Mutational analysis of a minibinder against a Streptococcus suis DUF1642 protein

The target was a DUF1642 domain-containing protein from Streptococcus suis: MKQNDFYEVNGCTEFIPVTINETYAGGVDVTVNSITHTFRMAVKQVYQFPKQHEPQKVVVPKFVAEWYERNKDDLNTAIYSTITKTYRKVNGENDDLLDVFEGWLVYEDNSILILVQMQFFGFEIEQEQLYTVEIPNNGGFLVLAYINHAMKLVDGNKHLPGKFTKESIEFAGFGWVFDCNGVKVVEVE

The starting binder had the sequence: MSKLFKEIGKLMEDGNYKKIRSEILKQVKELKKKYNLSKSEVRELLKIMIPVFIPEEKLESLGYKLGDNFSDENFEKLMKKLFS

Co-folded model of the target and the binder:
């Protein structure tokens, strides 16, 4: 059970929010959650105040949030029609390319339930992960970088590696780097 | 294609509202337990979920129009027709 419980320390008039790690006969092992830092300690007991309901928000890609905002005025109609239209596209072998949202809807596990949860609990937008790309060779290495407004593989001794999202790397035609054993793809930030 | 999208999409295309009702109830029960939802919160969740999976024409045939301010009385009548 995950919850923010409060505890009373002997001789203290302050209650501090904690998460229970383990309960045993002589006390409770807790993680103390403060604004500035987190630490673990053992306390004799934990008090649970009446819990304010605080549902966990789903985290979604930016393009999902953008679709949601475009359609929020008639959201249920938009969701229903997009599900049925997209289902007919895929099962009718219609050669129309799925757009980015339709692709997410079809291939992301639980996408439909995520859309419901976005409405009920709200949502947060996924922070994009950045990558650097290096390709070793004899006597040096290549890096992926922006040169003259284009993504290119260039001499790593002359250029610093650029930091790119997976989506931008794939759009530029370098998506193969993620599945290639000879390429060093490193998460940054 | 995800398994959930394929199953739900087929149910919606076929108009299999009996199985759609069962799926809605299953998901509501899981969310109610996960988030310890109150009775009124479950009702609000159902108001969001039902029109996602059931077309406006079917809801109208049950005496409902999608629009502002579902009255609680009309919603309870819908729930009885869908889940009785």
């Amino acid at each position: 059970m995950k919850q923010n419980d409060f505890y009373e320390v002997n001789g203290c008039t302050e209650f501090i929010p904690v998460t229970i790690n383990e309960t045993y006969a002589g006390g409770v092992d807790v993680t103390v959650n403060s604004i500035t830092h987190t630490f673990r300690m053992a306390v004799k007991q934990v008090y649970q105040f009446p819990k304010q309901h605080e549902p966990q928000k789903v985290v979604v890609p930016k393009f999902v949030a953008e679709w949601y905002e475009r359609n929020k005025d008639d959201l249920n109609t938009a969701i229903y029609s997009t599900i049925t239209k997209t289902y007919r596209k895929v099962n009718g072998e219609n050669d129309d390319l799925l757009d980015v949202f339709e692709g997410w809807l079809v291939y992301e596990d639980n996408s439909i339930l995520i859309l419901v949860q976005m409405q009920f609990f709200g949502f947060e937008i996924e922070q994009e992960q950045l990558y650097t790309v290096e390709i070793p060779n004899n006597g040096g290495f290549l890096v992926l970088a922006y040169i003259n407004h284009a993504m290119k593989l260039v001499d790593g001794n002359k250029h610093l590696p650029g930091k790119f999202t997976k989506e931008s790397i794939e759009f530029a035609g370098f998506g193969w780097v993620f599945d290639c054993n000879g390429v060093k793809v490193v998460e940054v930030e | 294609m995800s398994k959930l999208f394929k199953e739900i999409g087929k149910l919606m295309e076929d108009g299999n509202y009996k199985k759609i009702r069962s799926e809605i109830l299953k998901q509501v029960k899981e969310l109610k337990k996960k988030y310890n939802l109150s009775k009124s919160e479950v009702r609000e969740l159902l108001k969001i979920m039902i029109p996602v999976f059931i077309p406006e024409e079917k809801l109208e045939s049950l005496g409902y129009k999608l629009g502002d301010n579902f009255s609680d009385e009309n919603f309870e009548k819908l729930m009885k027709k869908l889940f009785s």

All structures and effects on binding were predicted by computation, and none was measured.

(1) The binder mutations K6E and E44D replaced residues that only grazed target Tyr87 and Phe120, respectively. Predicted binding improved over the starting design, and both were carried forward. Glu6 remained peripheral, but Asp44 now rested against target Phe120. The shorter side chain may have fitted better beside that ring, although its effect could not be separated from the charge reversal at position 6.

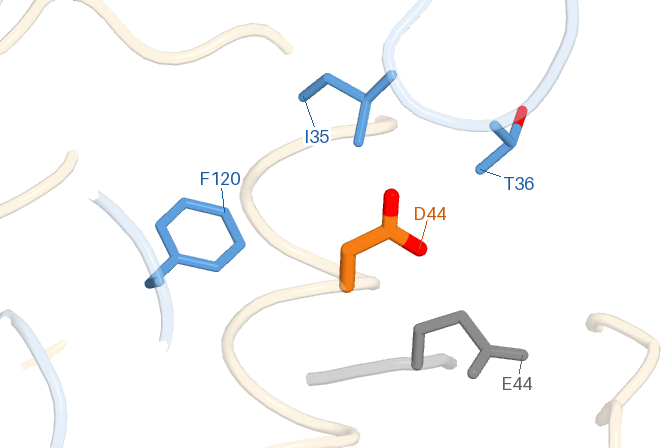
E44D beside target Ile35, Thr36 and Phe120, with the old side chain gray, the new one orange and target residues blue. In every panel, a dashed line is a polar contact in that particular model; some don't hold up in repeat predictions, and the text doesn't count them.

(2) G9L, I20F and Y35F were combined. Binder Gly9 had brushed target Ile83 and Tyr87, Ile20 had no stable target contact, and Tyr35 had lain against target Pro55 and Phe121. The result was a large predicted loss against the best design so far. The binder could not be placed reliably; one possibility is that leucine needed more room than the glycine site offered.

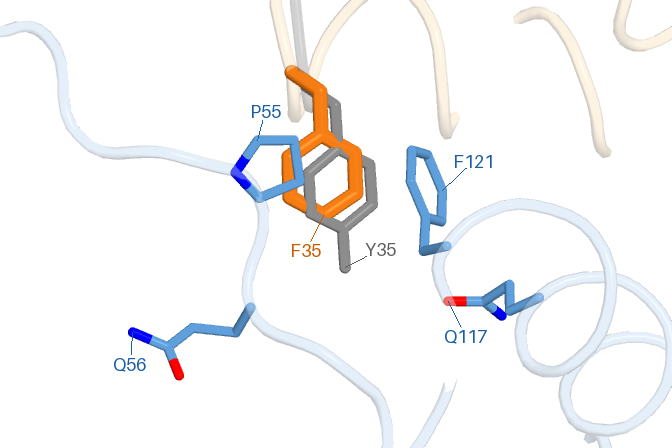
Y35F, overlaid on the earlier pose, near target Pro55, Gln117 and Phe121.

(3) S2V and K10Y altered binder Ser2, whose backbone hydrogen-bonded to that of target Val106, and Lys10, which leaned on target Tyr87. The pair was predicted to be strongly deleterious. No dependable complex emerged, leaving the cause open, though a branched valine might have disturbed the backbone pairing.

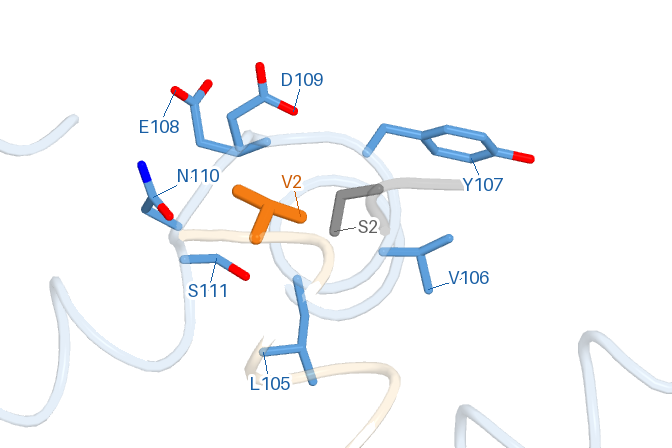
S2V, overlaid on the earlier pose, beside target Leu105 through Ser111.

(4) E6F and E13L removed two binder glutamates. Glu6 had skimmed target Tyr87, while Glu13 had touched it and formed a salt bridge with target Arg88. Predicted binding was essentially unchanged, and neither mutation was kept. Phe6 reached target Val90 and Val106, and Leu13 met target Thr84, Tyr87 and Arg88. This added packing may have been offset by loss of the salt bridge and of contacts from binder Leu4 and Ile8.

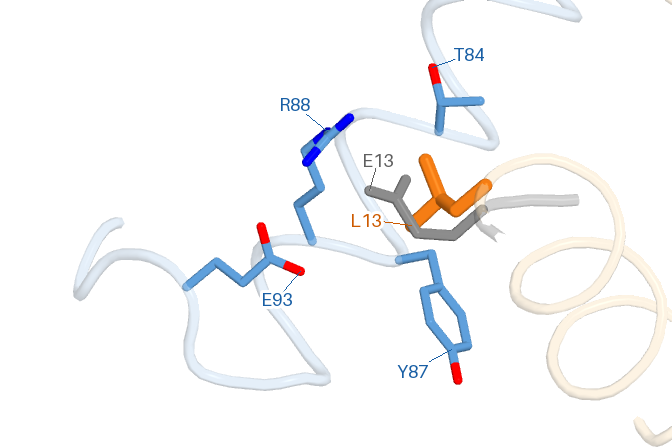
E13L among target Thr84, Tyr87, Arg88 and Glu93.

(5) This candidate carried K34E, the reversion D44E, and I48F. Binder Lys34 had lacked a steady partner, Asp44 had touched target Phe120, and Ile48 had contacted target Gln119 and Phe120. It was superior by the score and became the best design so far. Phe48 kept both contacts and extended to target Leu75, Asn76 and Val116, whereas the two glutamates hardly reached the target. Fuller coverage of this largely hydrophobic patch by the ring was the likeliest explanation, but I48F was not tested alone.

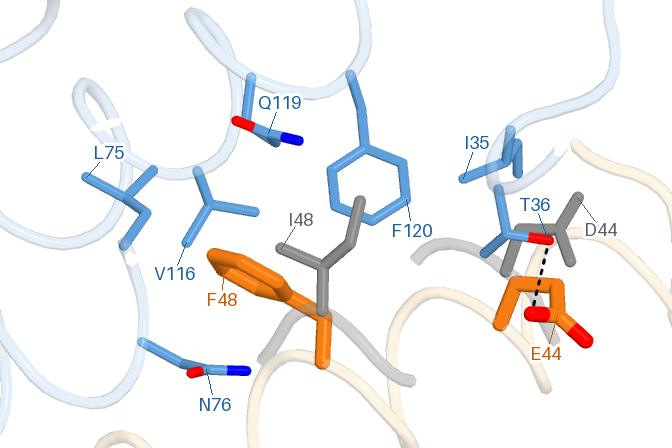
I48F and D44E with target Leu75, Asn76, Val116, Gln119 and Phe120.

(6) M12I and V52I changed binder Met12, which lay against target Tyr80 and Ile83, and Val52, which lay against target Asn76 and Ile79. The combination was predicted to be neutral and was set aside. Ile52 kept the same partners and the backbone of binder Phe48 gained a hydrogen bond to target Asn76, but Ile12 no longer reached target Ile83. A small gain and a small loss may have cancelled.

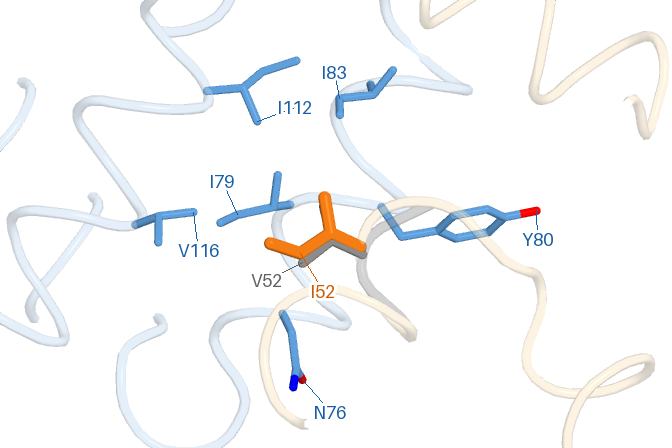
V52I near target Asn76, Ile79, Tyr80 and Ile83.

(7) G9L, Y35P and F48Q were made together. Binder Gly9 had lightly touched target Tyr87, Tyr35 had contacted target Pro55 and Phe121 and hydrogen-bonded to Gln117, and Phe48 had covered the patch around target Val116 and Phe120. By the model, the candidate was far less likely to bind. Its placement was uncertain, but both crowding at position 9 and a polar amide in place of the Phe48 ring were plausible causes.

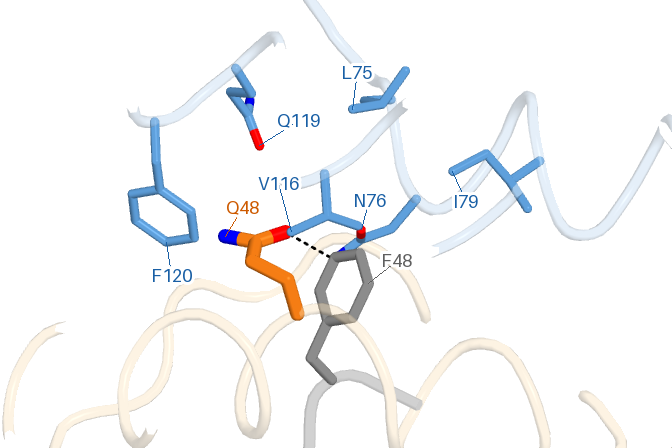
F48Q facing target Leu75, Asn76, Val116 and Phe120.

(8) F5N and E13G both fell in the binder's first helix. Phe5 had nestled among target Ile83, Thr86, Tyr87, Leu105 and Val106, and Glu13 had touched target Tyr87 and paired with Arg88. Predicted binding was sharply reduced, and no reliable arrangement was found. Asparagine probably could not replace the ring in this greasy pocket, and glycine may also have loosened the helix.

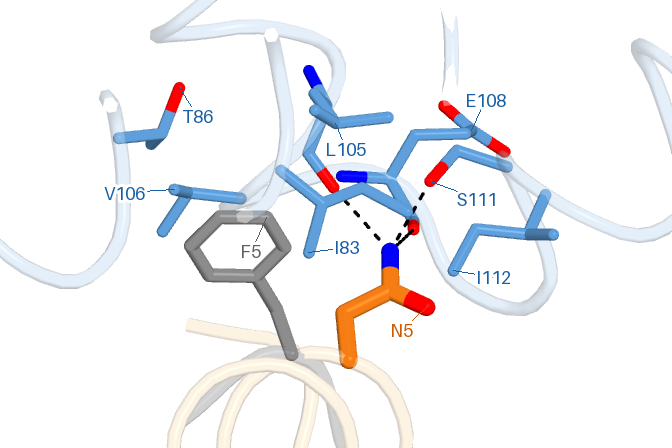
F5N among target Ile83, Thr86, Leu105 and Val106.

(9) E44F and F48L moved the phenylalanine one turn along the binder's third helix. Glu44 had only skirted target Phe120, whereas Phe48 had spanned target Leu75, Asn76, Val116, Gln119 and Phe120. A large predicted loss followed, without a well-defined complex. This suggested that a ring at the margin could not substitute for one at position 48, although either mutation might have been responsible.

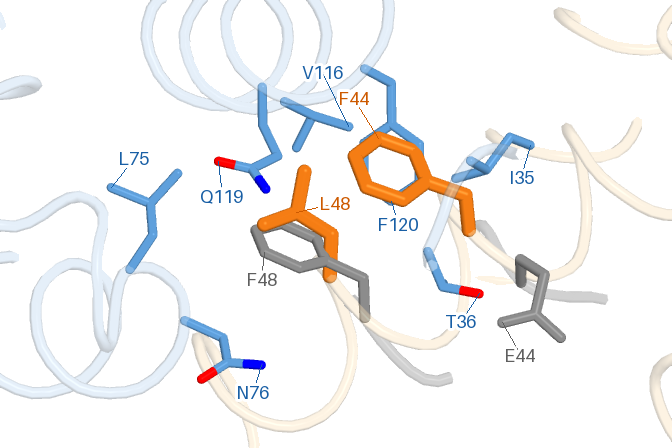
F48L and E44F, overlaid on the earlier pose, near target Leu75, Val116 and Phe120.

(10) M1R and M49A replaced binder Met1, which rested on target Val90 and Val106, and Met49, which rested on target Val116. The candidate was far inferior by the score. Arg1 retained only target Val106, Ala49 scarcely reached target Leu113 and Val116, and binder Ser2 lost a hydrogen bond to the target Val106 backbone. Long, nonpolar methionines presumably suited these valines better than a charged or very short side chain.

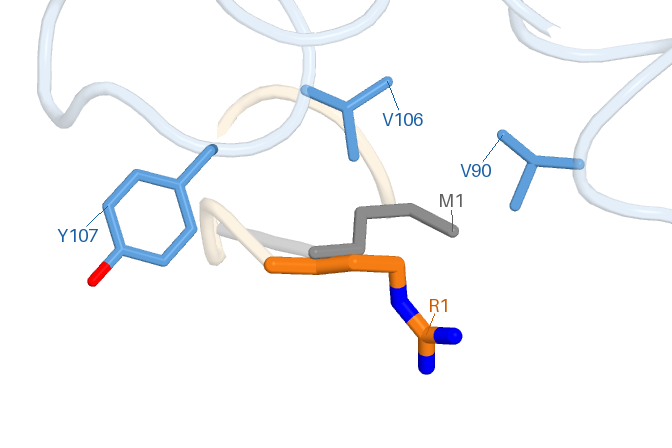
M1R beside target Val90, Val106 and Tyr107.

(11) F5I, Y35E and F48Q exchanged three aromatic binder residues. Phe5 had occupied the pocket by target Ile83 and Leu105, Tyr35 had met target Pro55, Gln117 and Phe121, and Phe48 had covered the patch around target Phe120. Together they were predicted to be highly deleterious. No trustworthy binding mode remained, probably because several hydrophobic contacts were weakened at once.

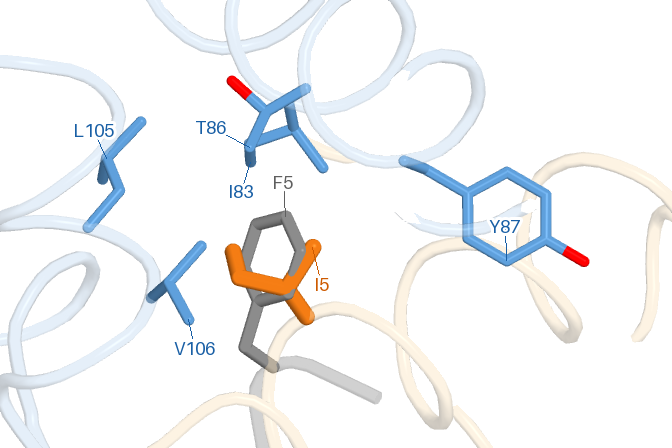
F5I among target Ile83, Thr86, Tyr87, Leu105 and Val106.

(12) Q27M and Y35P modified the binder's second helix, where Gln27 had touched target Leu113 and Tyr35 had engaged target Pro55, Gln117 and Phe121. Predicted binding stayed about level, and the candidate was not adopted. Met27 contacted target Ile112 and Leu113, while Pro35 preserved the packing without the hydrogen bond to target Gln117. Tyrosine thus appeared dispensable, although Q27M could have masked a cost.

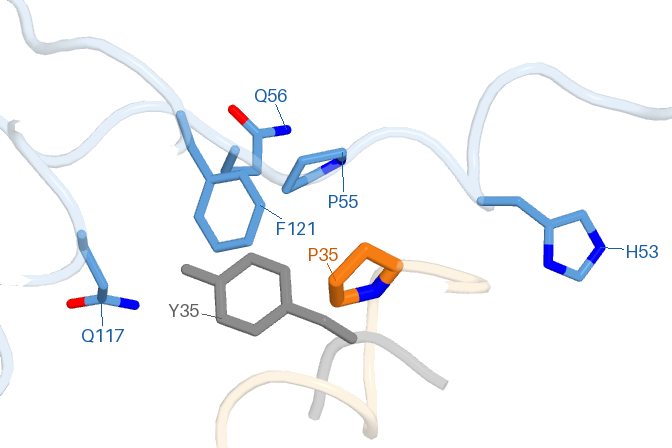
Y35P near target His53, Pro55, Gln117 and Phe121.

(13) Q27M was next paired with V52I, at binder sites that had contacted target Leu113 and target Asn76 and Ile79, respectively. This gave a predicted gain, and both mutations entered the best design so far. Each side chain kept its partners, and the binder Phe48 backbone again hydrogen-bonded to target Asn76, although binder Glu13 lost its salt bridge. The added nonpolar surface may have suited the target's leucine and isoleucine. Small benefits could have summed here, or been hidden by the accompanying mutations in candidates 6 and 12.

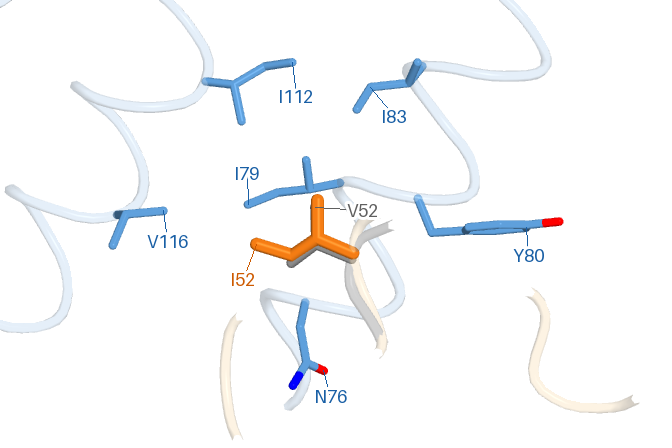
V52I with target Asn76, Ile79, Ile112 and Val116.

(14) E13R and E34N replaced binder Glu13, which touched target Tyr87 near the like-charged target Glu93, and Glu34, which grazed target Pro55 and Gln117. By the model, binding was about as likely as before, and neither was retained. Arg13 formed a salt bridge with target Glu93, while Asn34 made no lasting contact. The new ion pair may have added little because water competes for such charges.

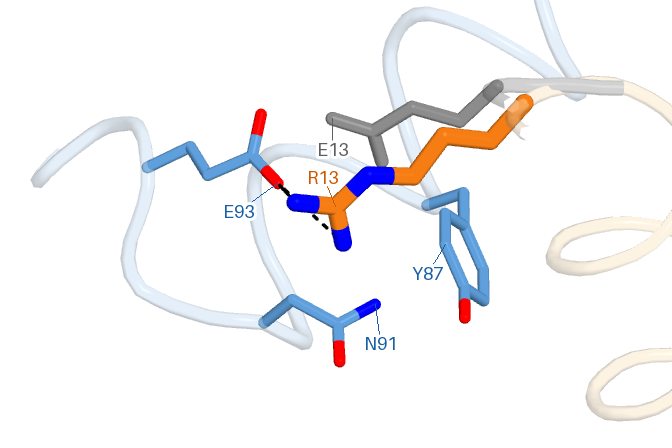
E13R beside target Tyr87, Asn91 and Glu93.

(15) L4F, Y35M and L66G followed. Binder Leu4 and Leu66 had made glancing contact with target Asn110 and Thr77, respectively, and Tyr35 had met target Pro55, Gln117 and Phe121. The set was predicted to be neutral and was not kept. Phe4 reached target Ile112 as binder Ile8 lost it, perhaps an even exchange. Met35 still lay against target Pro55 and Phe121, suggesting that nonpolar packing could suffice there.

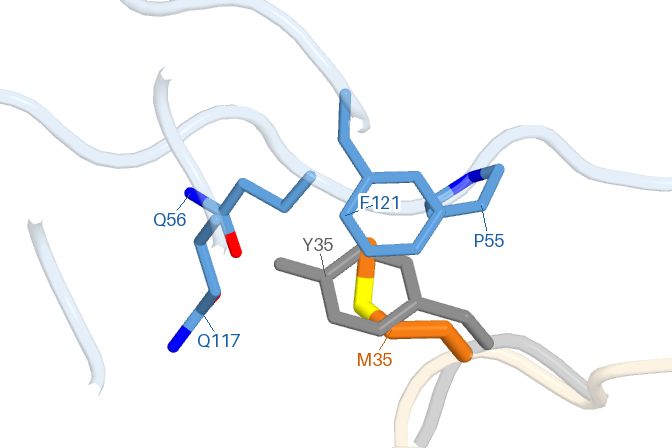
Y35M near target Pro55, Gln117 and Phe121, with the old binder overlaid on the new pose.

(16) L31V and P51N accompanied Y35M. Binder Leu31 had pressed against target Leu113 and Gln117, Pro51 against target Asn76, and Tyr35 against target Pro55 and Phe121. Predicted binding was reduced. Met35 and Asn51 maintained their packing, but Val31 only brushed target Leu113. Since Y35M had been tolerated in candidate 15, the shorter reach of valine or the loss of proline's rigidity seemed the more likely cause.

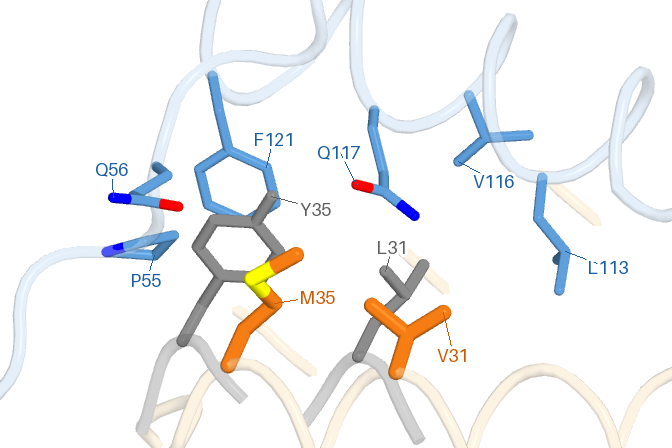
Y35M and L31V with target Pro55, Leu113, Gln117 and Phe121.

(17) M1L, M12S and F53Y were introduced together. Binder Met1 had contacted target Val90 and Val106, Met12 had met target Tyr80 and Ile83, and Phe53 had touched target Ile112. The predicted loss was large. Leu1 kept only target Val106, Ser12 made no consistent contact, and Tyr53 stayed on target Ile112; binder Ser2 also lost a hydrogen bond. Uncovering target Tyr80 and Ile83 probably contributed, though the amino-terminal changes, resembling those in candidate 10, may also have mattered.

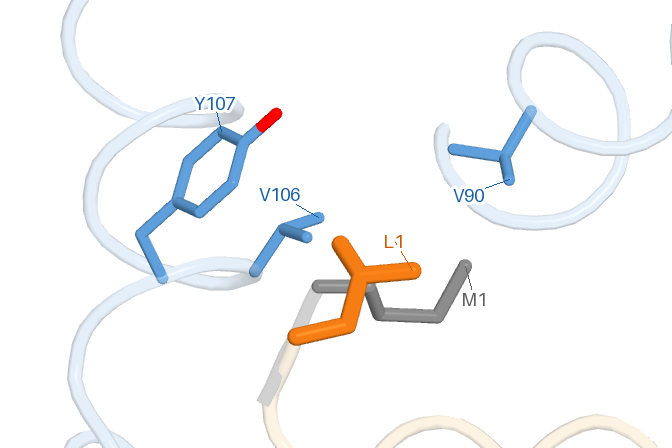
M1L beside target Val90, Val106 and Tyr107.

The best design overall was candidate 13, which differed from the start by K6E, Q27M, K34E, I48F and V52I. It was far superior to the starting design by the score, and its interface was predicted with confidence.

Its sequence was: MSKLFEEIGKLMEDGNYKKIRSEILKMVKELKKEYNLSKSEVRELLKFMIPIFIPEEKLESLGYKLGDNFSDENFEKLMKKLFS

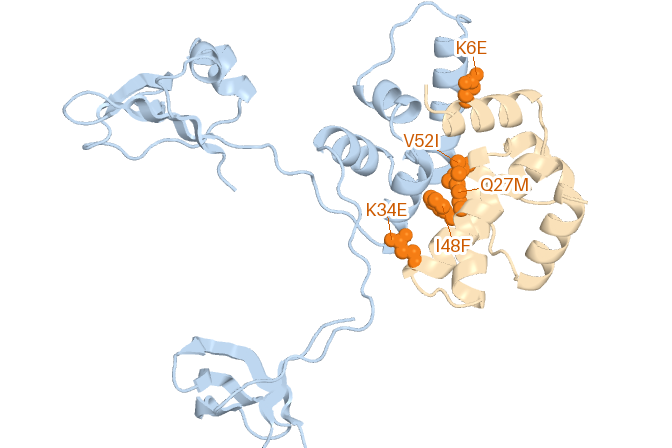
The final complex, with the target pale blue, the binder pale orange and side chains differing from the start as orange spheres.

The predictions favored broad hydrophobic coverage of the target's helices, although each position's role was inferred from combined mutations. Two binder phenylalanines appeared central: Phe5, in the pocket lined by target Ile83, Tyr87, Leu105 and Val106, and Phe48, across target Leu75, Val116 and Phe120. Around them, sizeable nonpolar side chains were preferred, namely methionine at binder positions 1, 12, 27 and 49, leucine at 31 and isoleucine at 52, with Ser2 hydrogen-bonding to the backbone of target Val106. Binder position 35 accepted proline or methionine in some combinations, and position 13 tolerated either charge or leucine. The predictions argued against shortening the hydrophobic contact residues or making them polar and, more tentatively, against enlarging binder Gly9 or disturbing the amino-terminal loop.